Student: The target is the reverse transcriptase RNase H-like domain-containing protein from Sesamum, possibly just one domain of it.

Target sequence: MQRVHELKQVCNNLPKLAIPQDEDELVVYTDANDYRWAAVLMKKTTTGEEPCRYTGGLFTEQQAQMWHINEKEFFAVWKAFKKWPLFLLAKEFTLKVDNTNVKVFLKNKLESKIEKTCIIRWQAECQYYCYNIVVIKSHENVLADFLTRDGGI

Starting minibinder: SELEEAAERRRIKLAELARPAKYMGKKYGGGEEQRLADEAGTDAEKQRAFLKMMKRKNKDDKRAQFKLNAFLETYDELDAADAEVRRRAQ

Computed backbone of the complex, before any changes:
Amino acid sequence: MQRVHELKQVCNNLPKLAIPQDEDELVVYTDANDYRWAAVLMKKTTTGEEPCRYTGGLFTEQQAQMWHINEKEFFAVWKAFKKWPLFLLAKEFTLKVDNTNVKVFLKNKLESKIEKTCIIRWQAECQYYCYNIVVIKSHENVLADFLTRDGGI
Amino acid sequence: SELEEAAERRRIKLAELARPAKYMGKKYGGGEEQRLADEAGTDAEKQRAFLKMMKRKNKDDKRAQFKLNAFLETYDELDAADAEVRRRAQ
């Protein structure tokens, strides 16, 4: 896992990070809790995964109160997709999440009479991307989880 | 320095934007569009003009429009970030 000191940039700027090459596989990790969300773009080379980009933020008070945790985690995916179009709209990638309900939001038919309008809209926008979903264990999502905590981005 | 860091971020972003332009030319254009994408290189004005041209040429393709809008919005974000850095440096 990438060293923690790289996350301590004073001006909310992350340290200088790797630039993915055309042959590199791209992997996106996301996570959220009640108050924060985060995403990490990694490149996968022959020697392992290297971080390329970080993003994240706070939910508004209304979002924090109104959204179920599963919706917050789906929001993190949608935000990551929109944050990195230069990489993710021009290449197939892997999305790694530790929440199976995110896969439901991304892949299953959603009923508008049950789901919020924003959830339906996010699903439709995510369908423009080409990716594989891998559900991982929480201990494998260390960096994205770290970025959702106090002192994160 | 803050201005030097901003310039480096801009250079990296423009290099990143050259790939989407080439991708759009290859996927949604023909030989002329591919050549124009290559000629644009890392030149921001040429890249942006190329993407706007591709947007007009593919006006009825919703997938192309989604991608092109997203790529063009990146230039707006880049300009806004640069303007803020210059403001702080004054």
């Amino acid at each position: 896992m990438q060293r923690v000191h790289e996350l301590k940039q004073v001006c909310n700027n992350l340290p200088k990070l790797a630039i993915p090459q055309d042959e590199d596989e791209l992997v996106v990790y996301t996570d959220a809790n009640d108050y924060r969300w985060a995403a990490v773009l990694m490149k996968k080379t022959t020697t392992g995964e290297e971080p390329c980009r970080y993003t994240g933020g706070l939910f508004t008070e209304q979002q924090a109160q109104m959204w179920h945790i599963n919706e917050k985690e789906f929001f993190a995916v949608w935000k990551a997709f929109k944050k990195w179009p230069l990489f993710l709209l021009a290449k197939e990638f892997t999305l790694k999440v530790d929440n199976t309900n995110v896969k439901v939001f991304l892949k299953n038919k959603l009923e508008s009479k049950i789901e919020k309008t924003c959830i339906i809209r996010w699903q439709a926008e995510c369908q423009y991307y080409c990716y594989n979903i891998v559900v991982i264990k929480s201990h494998e999502n260390v960096l994205a989880d770290f970025l959702t905590r106090d002192g994160g981005i | 320095s803050e201005l030097e860091e901003a310039a480096e971020r801009r250079r990296i972003k423009l290099a990143e934007l050259a790939r989407p332009a080439k991708y759009m030319g290859k996927k949604y254009g023909g030989g002329e569009e591919q050549r124009l994408a290559d000629e644009a290189g890392t030149d921001a004005e040429k890249q942006r003009a190329f993407l706007k041209m591709m947007k007009r040429k593919n006006k009825d393709d919703k997938r192309a429009q989604f991608k092109l809008n997203a790529f063009l919005e990146t230039y707006d974000e880049l300009d806004a970030a640069d303007a803020e850095v210059r403001r702080r440096a004054q």

Tutor: Every structure here, and every rise, fall or lack of change in binding, is computed rather than measured.

Student: The first design combines p.Glu16Leu and p.Phe66Trp. On binder helix 1, Glu16 forms a salt bridge with target Arg53 and touches Phe87. On helix 4, Phe66 lies against target Leu89, Glu125, Tyr128 and Tyr129. Do these changes raise predicted binding?

Tutor: They don't; they lower it, and the binder cannot be placed reliably. Tryptophan may be too bulky for that site, but neither change is tested alone.

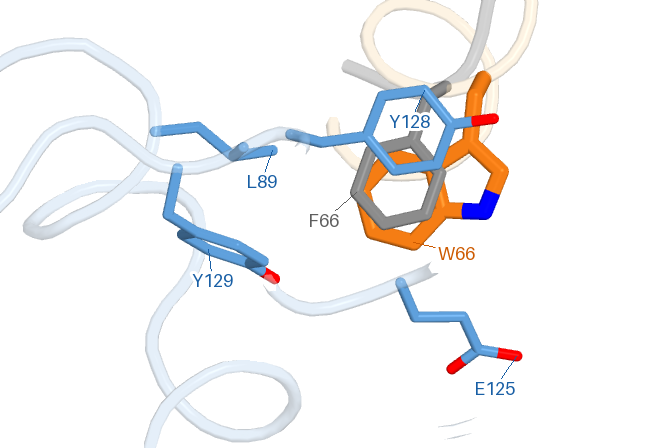
The p.Phe66Trp change beside target Leu89, Glu125, Tyr128 and Tyr129, with the old side chain gray, the new one orange and target residues blue. Only one of the repeated predictions is pictured each time, with dashes for its possible hydrogen bonds; some don't hold up in repeat predictions, and the text doesn't count them.

Student: Next come p.Ile12His and p.Phe71Tyr. Ile12, on helix 1, grazes target Lys16, Ile19 and Arg53; Phe71, on helix 4, covers target Pro85, Leu86 and Leu89. Is this a poorer predicted binder than the running best, still the starting design?

Tutor: No, an equivalent one. Tyr71 keeps the ring's contacts, His12 has no stable partner, and binder Lys13 slips off target Leu86. The changes could each be harmless, or could cancel.

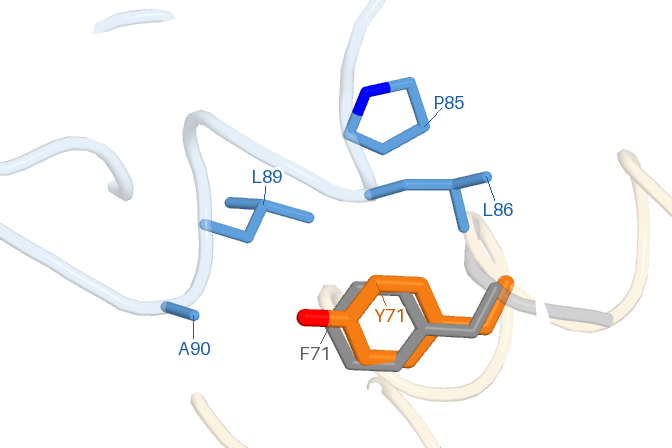
The p.Phe71Tyr change beside target Pro85, Leu86, Leu89 and Ala90.

Student: Take p.Glu8Ser with p.Arg63Gln. Glu8, on helix 1, brushes target Lys16; Arg63, on helix 4, rests on target Tyr128 and hydrogen-bonds to its backbone. Is the prediction gain, loss or neutral?

Tutor: Neutral. Ser8 makes no lasting contact, and binder Lys13 leaves target Leu86. Gln63 stays against Tyr128 without the hydrogen bond, which suggests that bond is dispensable.

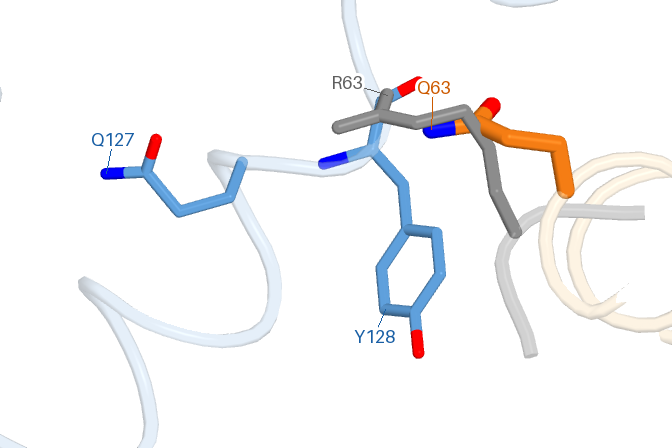
The p.Arg63Gln change beside target Gln127 and Tyr128.

Student: With p.Glu16Asp and p.Arg63Phe, which alter the partners of target Arg53 and Tyr128, is the design expected to bind more tightly than the running best?

Tutor: No, predicted binding is essentially unchanged. Asp16 retains the salt bridge and the Phe87 contact, while binder Lys13 and Leu17 lose target Leu86. Phe63 meets Tyr128 without a hydrogen bond, so position 63 seems tolerant.

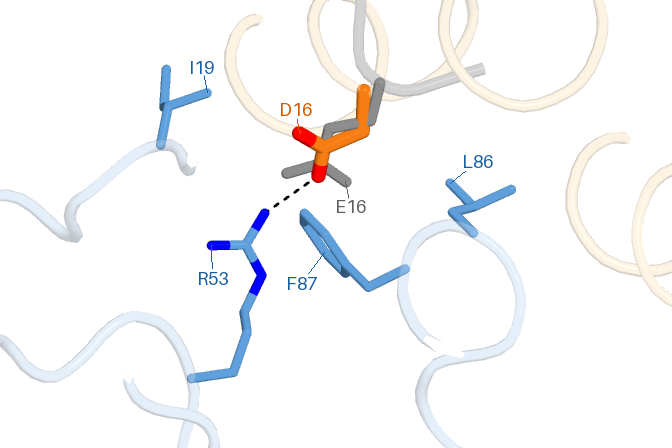
The p.Glu16Asp change beside target Ile19, Arg53, Leu86 and Phe87.

Student: Now p.Glu16Arg reverses the charge facing target Arg53, and p.Phe71Leu removes the ring over target Pro85, Leu86 and Leu89. Do they weaken predicted binding?

Tutor: Yes, greatly, and no trustworthy arrangement emerges. Arg16 may repel Arg53, and leucine may cover the hydrophobic patch less well; their effects cannot be separated.

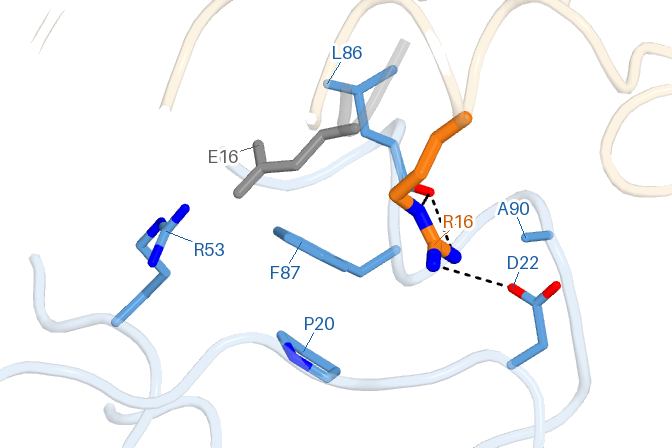
The p.Glu16Arg change near target Asp22, Arg53, Leu86 and Phe87.

Student: Binder Arg19, on helix 1, forms a salt bridge with target Asp22, and Phe66 nestles by target Leu89 and Tyr128. Does p.Arg19Lys with p.Phe66Trp raise predicted binding?

Tutor: It doesn't; it lowers it sharply, leaving the binder's position uncertain. Lysine keeps the charge but offers fewer hydrogen-bonding options. Tryptophan's bulk is again a suspect, though neither cause is isolated.

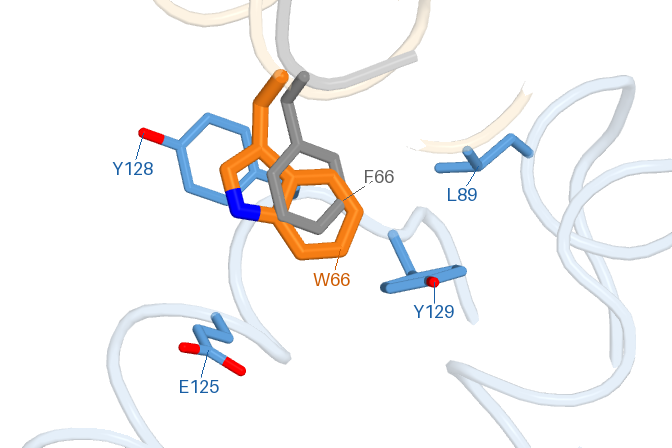
The p.Phe66Trp change among target Leu89, Glu125, Tyr128 and Tyr129.

Student: Consider p.Glu16Lys, opposite target Arg53, with p.Tyr23Val, replacing a helix 1 ring that leans on target Ala90. Is this a poorer predicted binder than the running best?

Tutor: Yes, a poorer one, with no dependable model of the complex. A positive charge near Arg53 may be unwelcome, and valine may be too short to reach Ala90.

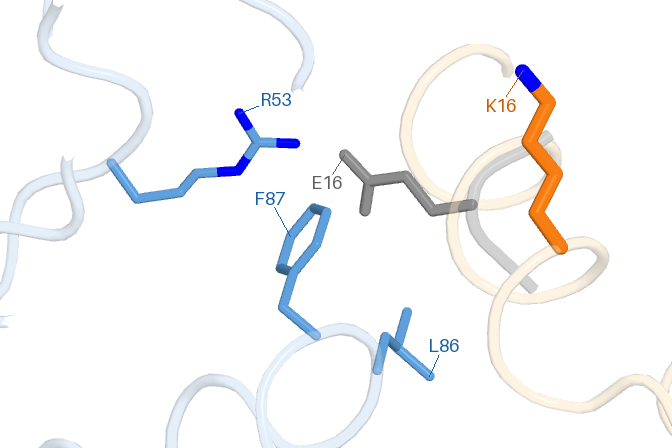
The p.Glu16Lys variant laid onto the earlier design's pose, beside target Arg53, Leu86 and Phe87.

Student: On helix 4, p.Arg63Glu replaces the residue bonded to target Tyr128, and p.Thr74Glu replaces one touching target Leu86. Gain, loss or neutral in the predictions?

Tutor: Gain, and both changes carry forward into the running best. Glu63 lies on Tyr128 without the hydrogen bond, Glu74 reaches target Pro85 as well as Leu86, and binder Lys13 loses Leu86. Longer reach at 74 or the added negative charge may help, but neither change earns credit alone.

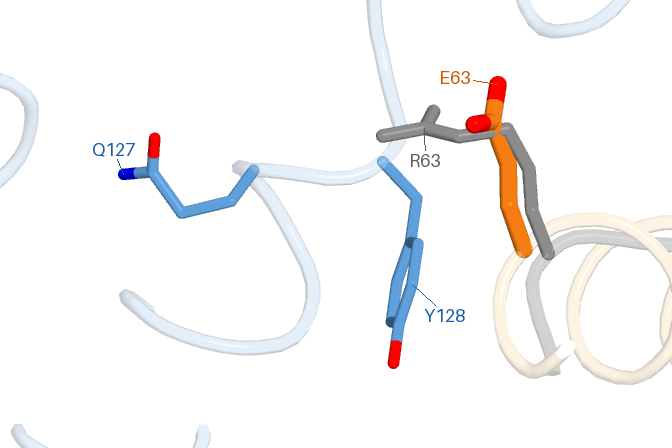
The p.Arg63Glu change beside target Gln127 and Tyr128.

Student: Now p.Phe71Tyr comes alone, at the ring over target Pro85, Leu86 and Leu89. Is it predicted to bind more tightly than the running best?

Tutor: Yes, more tightly, so Tyr71 is kept. It touches the same residues, so contacts don't explain the gain. The earlier neutral result may reflect His12 or the different residues at 63 and 74.

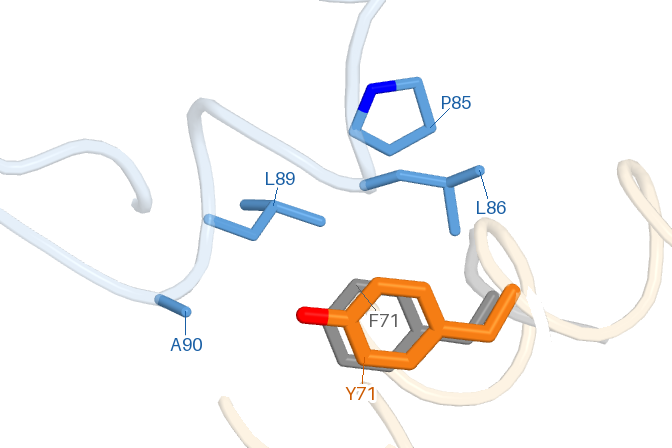
The p.Phe71Tyr change beside target Pro85, Leu86, Leu89 and Ala90.

Student: Binder Glu74 lies along target Pro85 and Leu86. Does p.Glu74Ile weaken predicted binding?

Tutor: Yes, it does. Ile74 touches both, but binder Leu17 loses Leu86. Isoleucine, like the original threonine, is uncharged and branched near the backbone, so this spot may prefer a flexible acidic side chain.

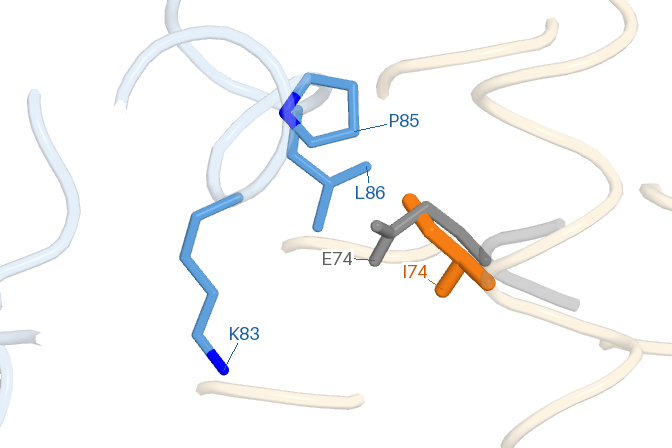
The p.Glu74Ile change beside target Lys83, Pro85 and Leu86.

Student: In the running best, Tyr23 touches target Ala90 and also hydrogen-bonds to the backbone of target Leu89. Does p.Tyr23Ser raise predicted binding?

Tutor: It doesn't; it lowers it greatly. Ser23 has no consistent partner, although binder Lys13 regains target Leu86. Serine has a hydroxyl but presumably lacks the reach, which also fits the valine result.

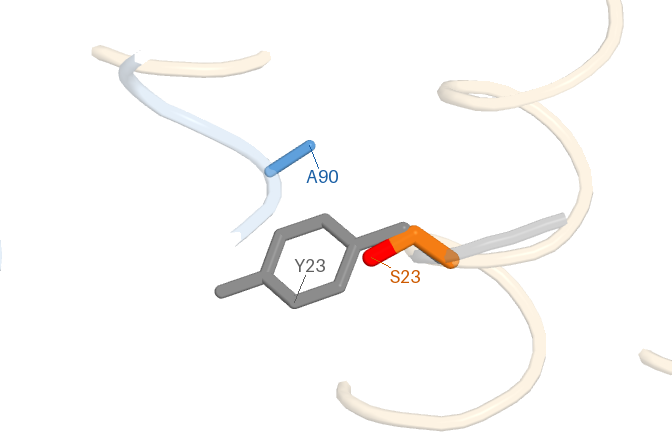
The p.Tyr23Ser change near target Ala90, with the old binder laid onto the new pose.

Student: Lys13, on binder helix 1, only skims target Leu86. Is the p.Lys13Leu design a poorer predicted binder than the running best?

Tutor: Yes, a poorer one. Leu13 skims Leu86 just as lightly, so the contacts offer no explanation.

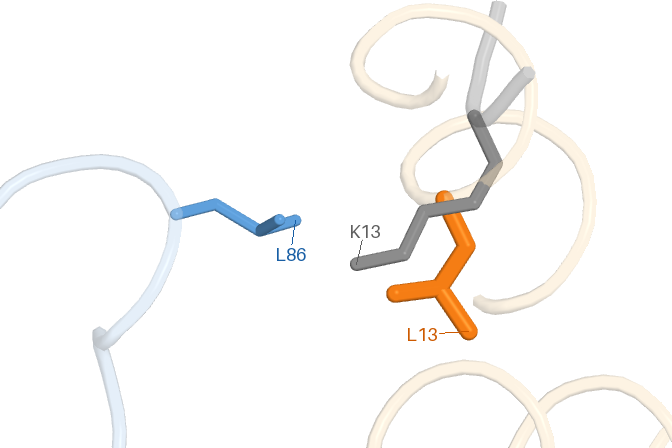
The p.Lys13Leu change beside target Leu86.

Student: Pro20, within binder helix 1, sits against target Leu86. Is p.Pro20Leu a predicted gain, loss or neutral?

Tutor: A large loss. Leu20 touches Leu86 and binder Lys13 returns to it, but Tyr23 loses its hydrogen bond to target Leu89. The larger side chain may push the helix out of position.

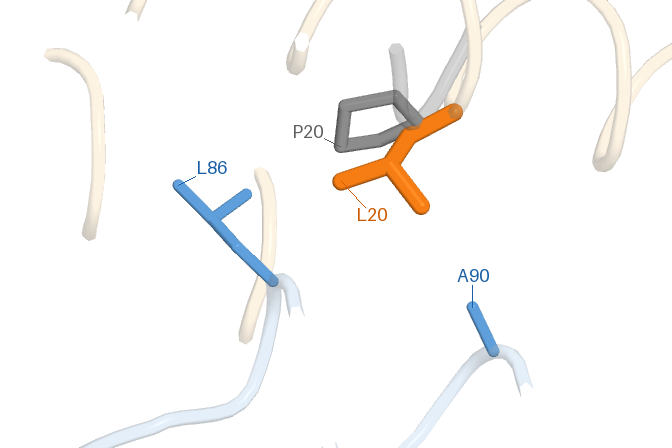
The p.Pro20Leu change beside target Leu86 and Ala90.

Student: Next, p.Glu16Leu replaces the salt-bridge partner of target Arg53, and p.Pro20Ala replaces the proline against target Leu86. Is this predicted to bind more tightly than the running best?

Tutor: Yes, far more tightly, and both changes are kept. Leu16 gives up the salt bridge and settles against target Leu86 and Phe87, while Ala20 has only slight contact with Leu86. Hydrophobic burial may outweigh the lost charge pair, and alanine may steady the helix without crowding; the contributions aren't separated.

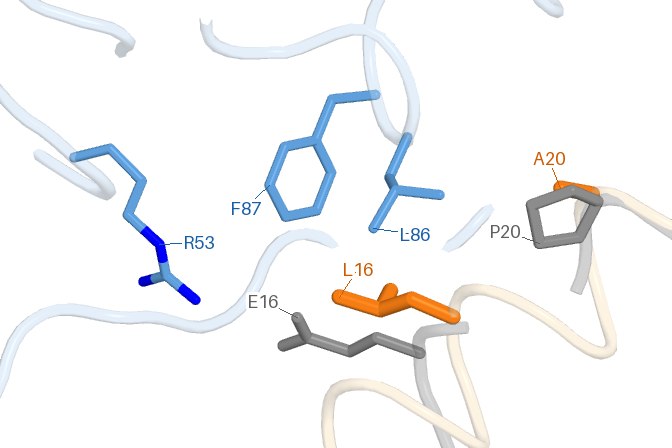
The p.Glu16Leu and p.Pro20Ala changes beside target Arg53, Leu86 and Phe87.

Student: On helix 4, Phe66 contacts target Leu89, Glu125, Tyr128 and Tyr129, while Tyr75 has no regular target partner. Do p.Phe66Trp and p.Tyr75Phe weaken predicted binding?

Tutor: Yes, they do. Trp66 keeps Glu125 and Tyr128 but loses Leu89 and Tyr129, and Phe75 remains uninvolved. Every design with Trp66 fares worse, suggesting a poor fit, though it never appears alone.

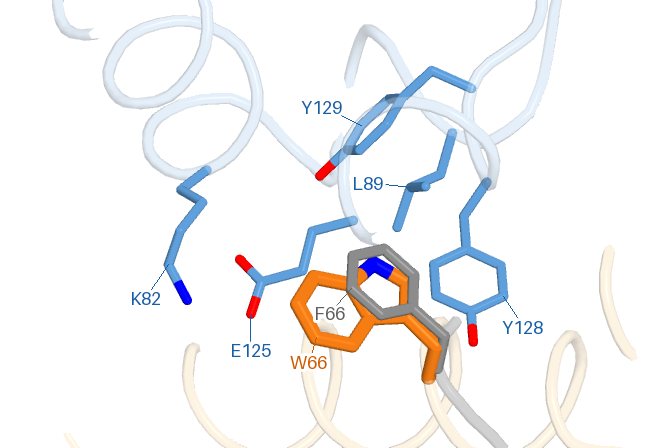
The p.Phe66Trp change near target Lys82, Leu89, Glu125, Tyr128 and Tyr129.

Student: Which design is best overall?

Tutor: The one carrying p.Glu16Leu, p.Pro20Ala, p.Arg63Glu, p.Phe71Tyr and p.Thr74Glu. It is predicted to bind far better than the start, with a confidently modelled interface.

Its sequence: SELEEAAERRRIKLALLARAAKYMGKKYGGGEEQRLADEAGTDAEKQRAFLKMMKRKNKDDKEAQFKLNAYLEEYDELDAADAEVRRRAQ

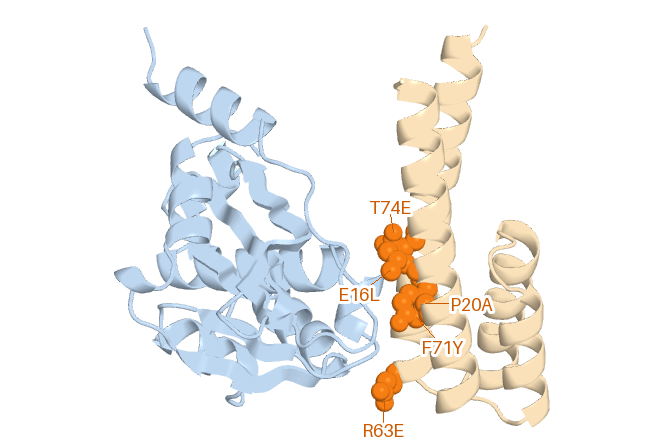
The whole final complex, with the target pale blue, the binder pale orange and side chains that differ from the start as orange spheres.

Student: What does this target want from a binder?

Tutor: The predictions favor covering its hydrophobic patch of Pro85, Leu86, Phe87 and Leu89 from two helices. Binder helix 1 supplies Leu16 and Leu17, with a small alanine at 20, and helix 4 supplies Tyr71 and a Phe66 that extends to target Tyr128 and Tyr129.

Around that core, they favor binder Tyr23 reaching target Ala90 and the Leu89 backbone, Arg19 pairing with target Asp22, and glutamate at 74. Position 63 appears to accept varied side chains against target Tyr128.

They argue against small residues at binder position 23, leucine at 13 or 20, and isoleucine at 74. Less certainly, since these come only in pairs, they disfavor positive charge at 16, lysine at 19, tryptophan at 66 and leucine at 71.